Client: What is the target, and where is the site?

Consultant: It is a DUF2158 domain-containing protein from Bacteroidota, possibly just one domain. The site is mostly strands, with adjoining loops and helices. Structures and outcomes here are computed predictions, and no binding has been measured.

Client: The target sequence is MAKYTIRDFAKGDQVYHLSNSKLKMVVVEVLTDENEISCRWVDNDGRTQSVRFITEELGKTDDLRPRLKTITKI

The starting nanobody is EVQLVESGGGTVQPGGSLRLSCEVSGTISNILAMGWDRQAPGKQRELVATISSRGRANYADSVKGRFAISRDKDKNTVYLEMNNLKPEDTAVYYCDVLKSSGGGGGPSLSWGQGTQVTVSS

This is the structural model for those sequences.
Amino acid sequence: MAKYTIRDFAKGDQVYHLSNSKLKMVVVEVLTDENEISCRWVDNDGRTQSVRFITEELGKTDDLRPRLKTITKI
Amino acid sequence: EVQLVESGGGTVQPGGSLRLSCEVSGTISNILAMGWDRQAPGKQRELVATISSRGRANYADSVKGRFAISRDKDKNTVYLEMNNLKPEDTAVYYCDVLKSSGGGGGPSLSWGQGTQVTVSS
């Protein structure tokens, strides 16, 4: 199920494709009218790829880090 | 941090030529690729040309054979030679740099303020 809407993405966000969390990309443009996110990375052949994905295909790399703190600051 | 300074834009007639330059300074280690995007009024930003850190160039189909990207490794400067310009090439052209991030979080992208290219009859 999609965790994000188009409003949750911005240029410069680091994202990954849900089918492969090791494939990390950067958001170049949020295409609100198309409900798509243009993402960019360099593949193993050294080519820059720029591909549009729907929000349901993407996760944010921040989601791969622990987010809950149960202890107040020291 | 990376600073990008673009130059070379202007107004030309159809069939004309322009050469864009982008000087990249600041923290320039870990560069994966450099390149040029463009955005015309009312249109989506599109990738025009890229050059990898190893010198491999790629082009959008709409500019193949007319544009040439090159890089001066010693200066971290990227150029875009634009020949046989057409009205549909009218856009703001942005230099961009794709770097690996230091924490394994994926690539990061920097781009400049853009330089206007206008092709009018």

Consultant: Numbering is sequential along each chain, not an antibody scheme. Mutated residues are the binder's, and their contact partners are the target's. The starting design has no reliable pose, so its contacts are unknown.

Client: What does asparagine in place of Ser101, in CDR3, do?

Consultant: It scores about level with the start, which remains the incumbent. The pose stays uncertain.

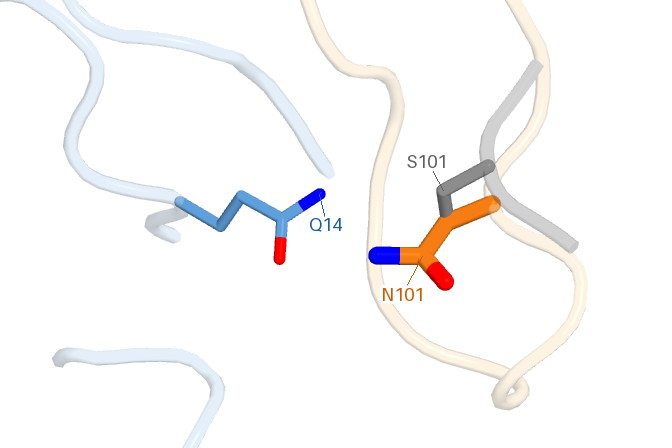
Asparagine in place of Ser101 near target Gln14, with old side chains gray, new ones orange and target residues blue. Here and below, any dashes link polar atoms that lie close in one sampled model; only those that persist from model to model count as bonds in the text.

Client: And methionine in place of Pro107, also in CDR3?

Consultant: That scores below the incumbent, with no dependable pose to explain why.

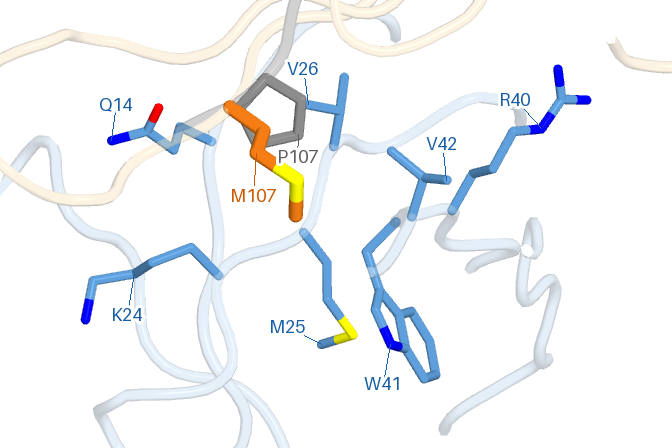
Methionine in place of Pro107, with target Val26 and Trp41.

Client: How about phenylalanine in place of Leu32, in CDR1?

Consultant: It is predicted to impair binding. Without a settled pose, the cause is unclear.

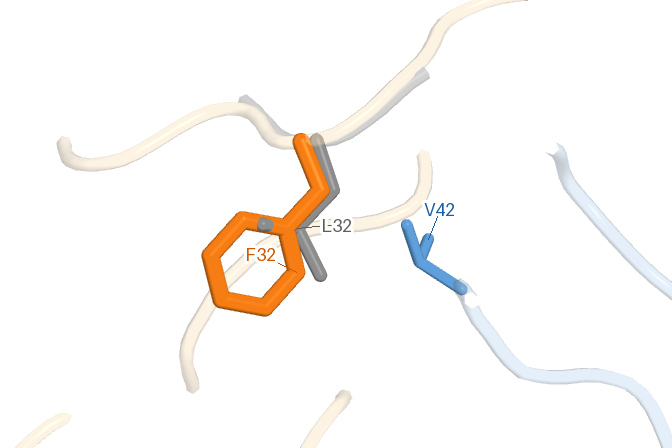
Phenylalanine in place of Leu32, with target Val42.

Client: Suppose we combine isoleucine in place of CDR1's Ala33 with, in CDR3, glutamate in place of Asp96, phenylalanine in place of Leu98 and aspartate in place of Ser108?

Consultant: The design scores below the incumbent and still lacks a clear pose. No single mutation can be blamed.

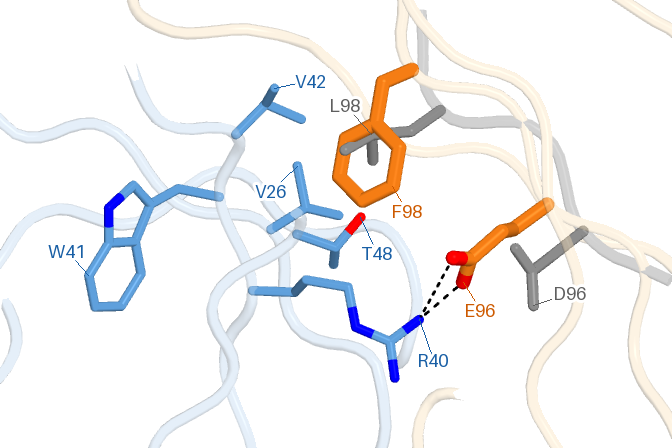
Phenylalanine in place of Leu98 and glutamate in place of Asp96, with target Arg40 and Val42.

Client: What about tyrosine in place of Gly104, in CDR3?

Consultant: It is predicted to stabilize the complex and becomes the incumbent. A confident pose emerges: Tyr104 makes a backbone hydrogen bond to Lys24 and lies against Leu64, Arg65 and Pro66. Its broad ring probably anchors a flexible, glycine-rich loop.

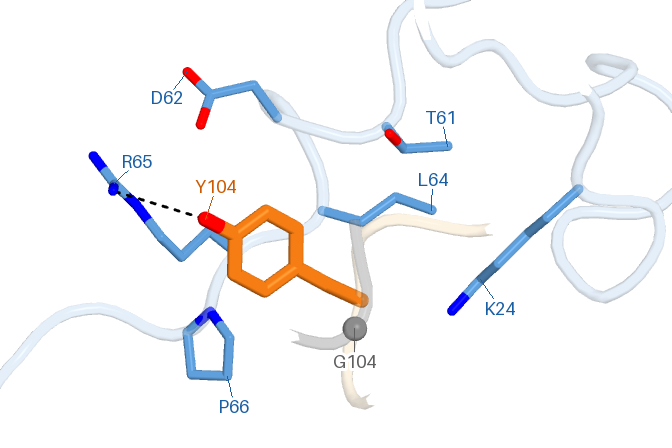
Tyrosine in place of Gly104, with target Lys24, Leu64, Arg65 and Pro66.

Client: Then serine in place of that Tyr104, with arginine in place of Leu109, which rests on Val26 and Val28?

Consultant: This scores far below the incumbent, and the pose becomes unreliable. Removing the ring or putting charge against two valines could each be responsible.

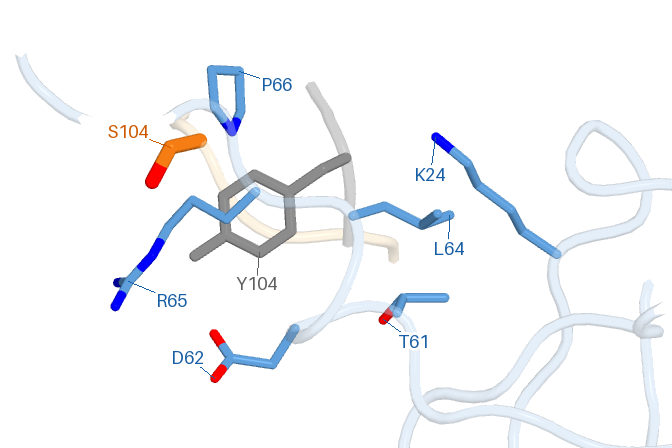
Serine in place of Tyr104, with target Leu64, Arg65 and Pro66.

Client: Gly106 hydrogen-bonds to Gln14 through its backbone. What of serine in place of Gly106?

Consultant: It is predicted to destabilize the complex severely, leaving no trustworthy pose. The loop may need glycine's small size or backbone freedom here.

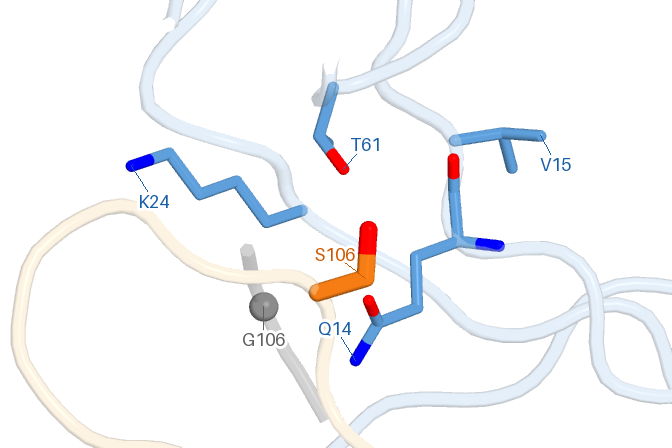
Serine in place of Gly106, with target Gln14 and Lys24.

Client: And alanine in place of Gly105, whose backbone bonds to Thr61?

Consultant: That scores far above the incumbent and replaces it. The bond persists, and the binder's Tyr104 now also touches Thr61. The methyl group plausibly restricts the loop to a shape that fits.

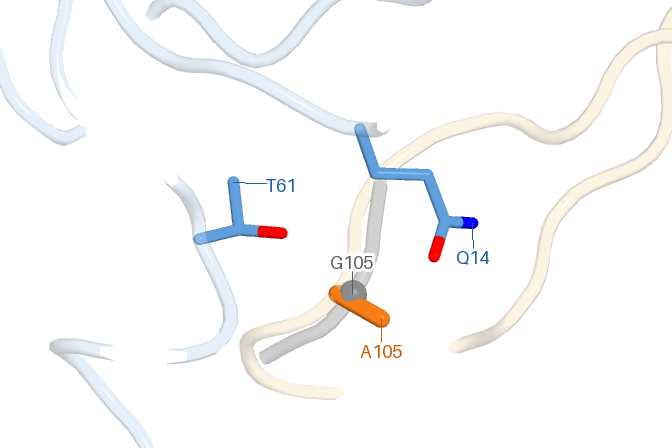
Alanine in place of Gly105, with target Gln14 and Thr61.

Client: In CDR2, what about tyrosine in place of Ser52, which sits against Gly46?

Consultant: Binding is predicted to be greatly impaired. No convincing pose remains, perhaps because the ring is too bulky for so close an approach.

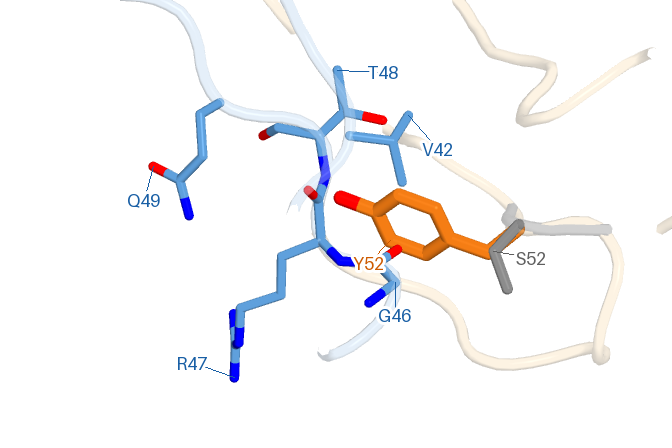
Tyrosine in place of Ser52, with target Gly46 and Arg47.

Client: Take isoleucine in place of Leu98, which touches Arg40, and phenylalanine in place of Leu109, on Val26 and Val28.

Consultant: The pair is predicted to improve binding and is carried forward. Ile98 adds Val42 to its contacts and Phe109 adds Lys11, suggesting fuller nonpolar coverage of the strands. Elsewhere, the binder's Asn58 loosens from target Arg47, and the binder's Arg45 nears the like-charged target Arg40.

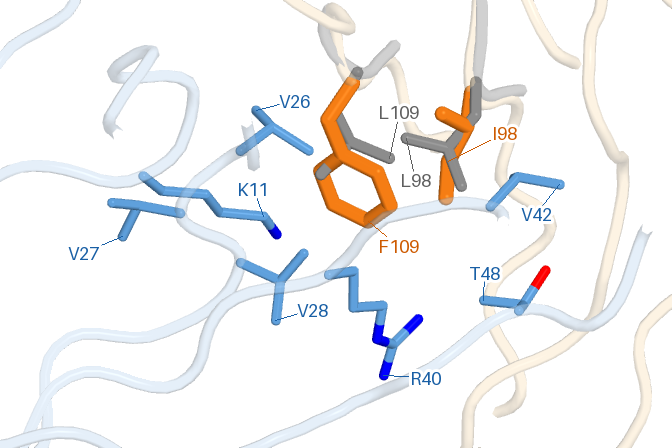
Isoleucine in place of Leu98 and phenylalanine in place of Leu109, with target Val26, Val28, Arg40 and Val42.

Client: What if we put leucine in place of Ile98 again, where it meets Arg40 and Val42?

Consultant: The design scores far below the incumbent and loses its defined pose. Leucine was compatible with a pose earlier, so isoleucine's branching near the backbone seems to matter particularly alongside the binder's Phe109.

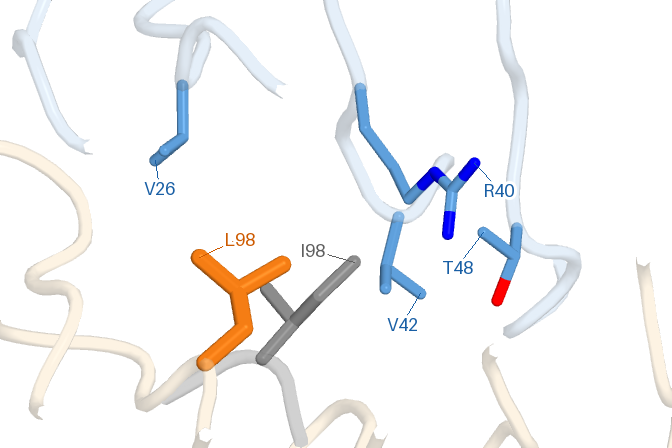
Leucine in place of Ile98, with target Arg40 and Val42.

Client: Consider leucine in place of Ala33, which grazes Val42 and Thr48; leucine in place of Ser101, hydrogen-bonded to Gln14; tyrosine in place of Ala105, bonded to Thr61; and valine in place of Phe109, on Lys11, Val26 and Val28.

Consultant: Together they are predicted to destabilize the complex greatly. The pose is indeterminate, and crowding, a lost hydrogen bond or reduced packing could all contribute.

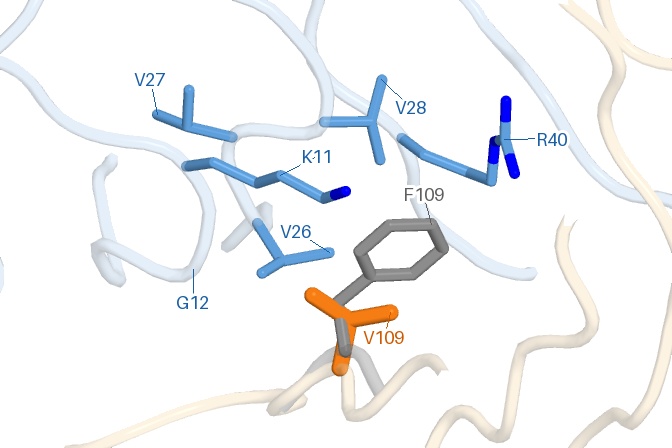
Valine in place of Phe109, with target Lys11, Val26 and Val28.

Client: Pro107 now lies on Lys24, Met25 and Val26, its backbone bonded to Gln14. What about methionine in place of Pro107, with arginine in place of Phe109, over the valines?

Consultant: That scores far below the incumbent, without a credible pose. The loop loses proline's rigidity and gains a charge at a nonpolar patch, and either may hurt.

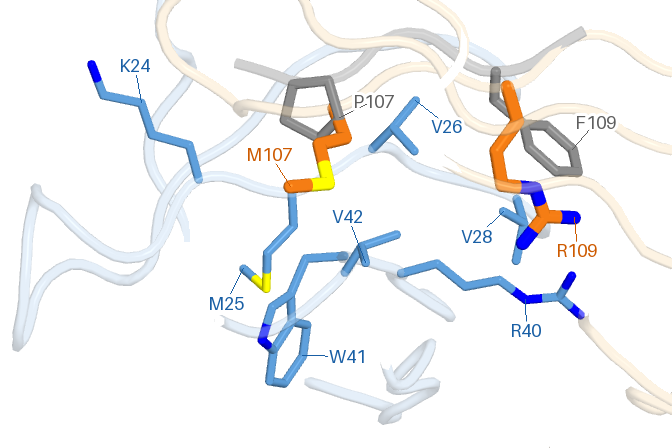
Methionine in place of Pro107 and arginine in place of Phe109, with target Met25, Val26 and Val28.

Client: And glutamine in place of Asn58, in CDR2, which only brushes Gly46 and Arg47?

Consultant: It is predicted to stabilize the complex, giving a new incumbent. Gln58 hydrogen-bonds to the backbone of Thr48; one extra methylene apparently brings the amide within reach.

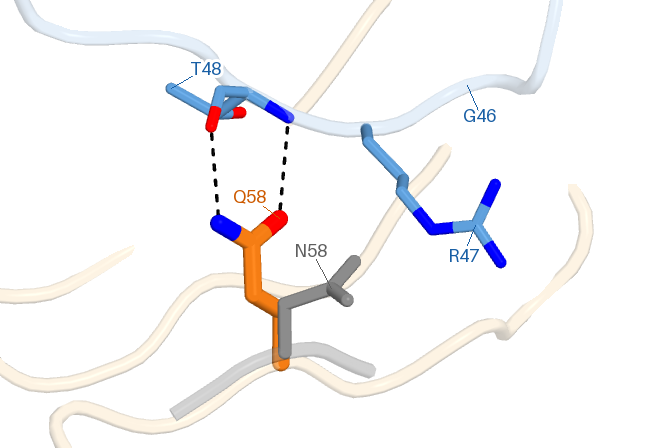
Glutamine in place of Asn58, with target Arg47 and Thr48.

Client: How about glutamate in place of Leu32, on Val42; tyrosine in place of Arg54, skimming Asp45; proline in place of Ile98, on Arg40 and Val42; and arginine in place of Gly106, bonded to Gln14?

Consultant: These are predicted to impair binding heavily, and no firm pose survives. Disrupted packing around Val42 and the lost glycine are plausible causes, but cannot be separated.

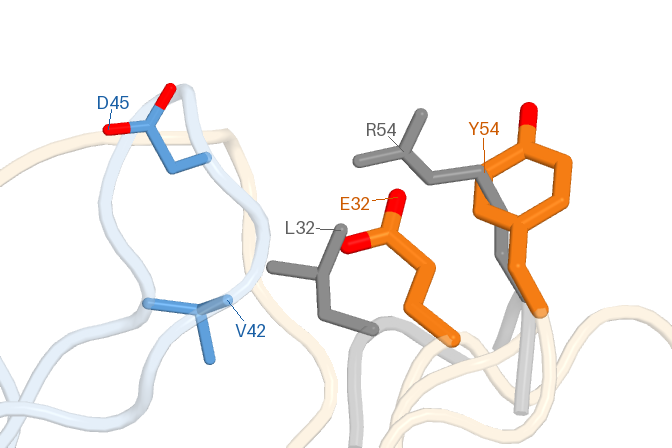
Glutamate in place of Leu32 and tyrosine in place of Arg54, with target Val42 and Asp45.

Client: Arg56 presses against the like-charged target Arg47. Suppose tyrosine in place of Arg56, aspartate in place of Gln58, glycine in place of Ala105 and methionine in place of Pro107, the last three bonded to Thr48, Thr61 and Gln14 respectively?

Consultant: The design scores far below the incumbent. Tyr56 touches Arg47 and Asp58 forms a salt bridge with it, but Gly105 loses Thr61, Met107 shifts to Trp41 and Val42, and the binder's Gly103 loses its bond to Lys24. Displacement of CDR3 probably outweighs the favorable charge pairing.

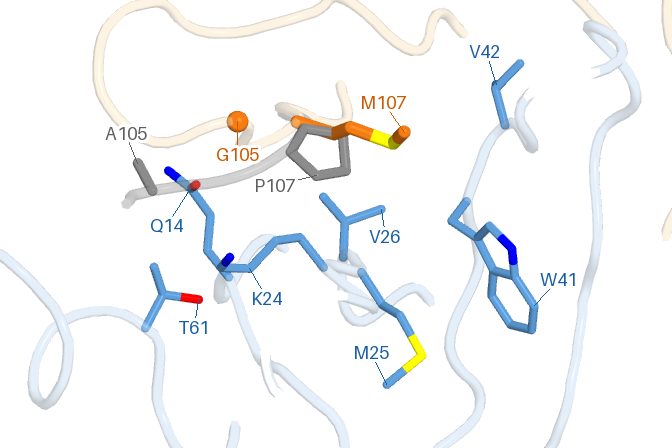
Methionine in place of Pro107 and glycine in place of Ala105, with target Gln14, Trp41, Val42 and Thr61.

Client: What about valine in place of Ala33, grazing Val42 and Thr48; tyrosine in place of Arg56, against Arg47; leucine in place of Ala57, without steady contacts; and asparagine in place of Ser108, brushing Gln14 and Val26?

Consultant: This scores above the incumbent and takes over. Val33 settles against Val42, and Tyr56 both packs and hydrogen-bonds with Arg47, while Leu57 and Asn108 add no contacts. The binder's Gln58 gains packing on Thr48, though its Gln44 and Thr50 lose Glu34 and Thr48 respectively. Better packing and less repulsion are likely reasons, but no mutation is isolated.

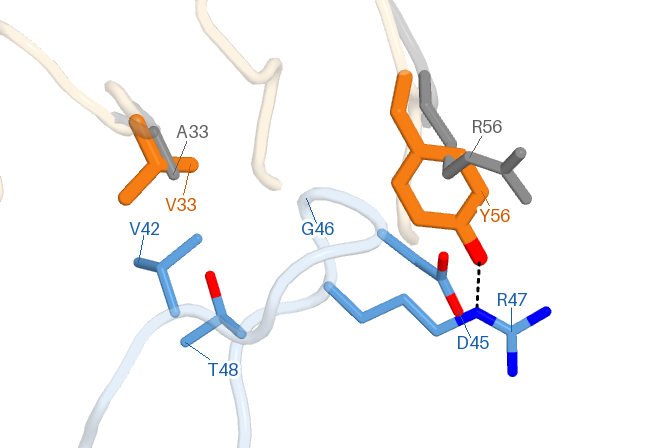
Tyrosine in place of Arg56 and valine in place of Ala33, with target Val42 and Arg47.

Client: And glutamate in place of Asp96, which hardly reaches Arg40, with tryptophan in place of Phe109, on Lys11, Val26 and Val28?

Consultant: The pair is predicted to impair binding and is dropped. Glu96 gains a salt bridge to Arg40 and Trp109 keeps the same partners, so the contacts do not explain the decline.

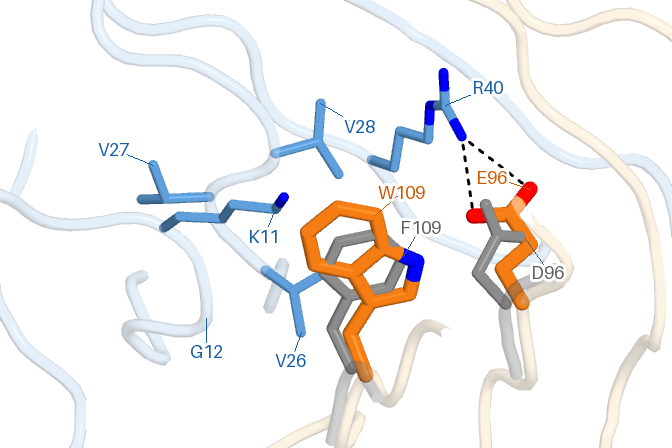
Glutamate in place of Asp96 and tryptophan in place of Phe109, with target Val26, Val28 and Arg40.

Client: Which design is best overall?

Consultant: The one carrying Val33, Tyr56, Leu57, Gln58, Ile98, Tyr104, Ala105, Asn108 and Phe109. It scores far above the start, with a confident predicted interface: EVQLVESGGGTVQPGGSLRLSCEVSGTISNILVMGWDRQAPGKQRELVATISSRGYLQYADSVKGRFAISRDKDKNTVYLEMNNLKPEDTAVYYCDVIKSSGGYAGPNFSWGQGTQVTVSS

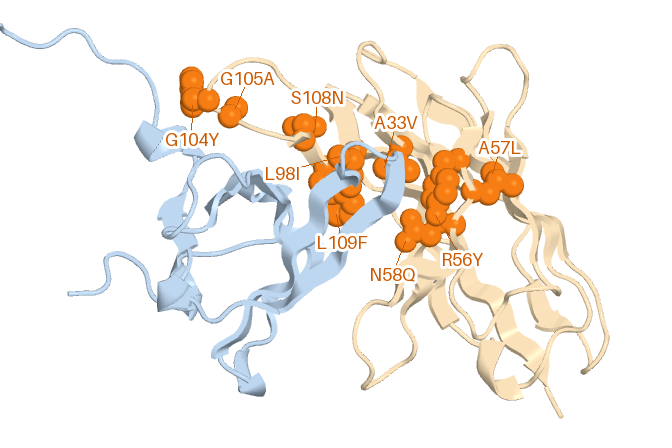
The final complex, with the target pale blue, the binder pale orange and side chains differing from the start as orange spheres.

Client: What does this target want from a binder?

Consultant: The predictions favor a CDR3 anchored by Tyr104 against target Leu64, Arg65 and Pro66, followed by Ala105, Gly106 and Pro107, whose backbones bond to target Thr61 and Gln14. They favor nonpolar cover on the strands: Ile98, Leu32 and Val33 on target Val42, and Phe109 on target Val26 and Val28.

In CDR2, they favor a small residue at 52, glutamine at 58 to reach target Thr48 and, less certainly, tyrosine at 56 beside target Arg47. The unchanged framework contributes too, with Asp37 pairing with target Arg40 and Gln39 bonding to target Glu29.

They disfavor bulk at 52, replacing Gly106 or Pro107, and leucine at 98 alongside Phe109. Charge against the target's valines also looks unfavorable, though it appears only in combinations, and an added salt bridge does not guarantee better predicted binding.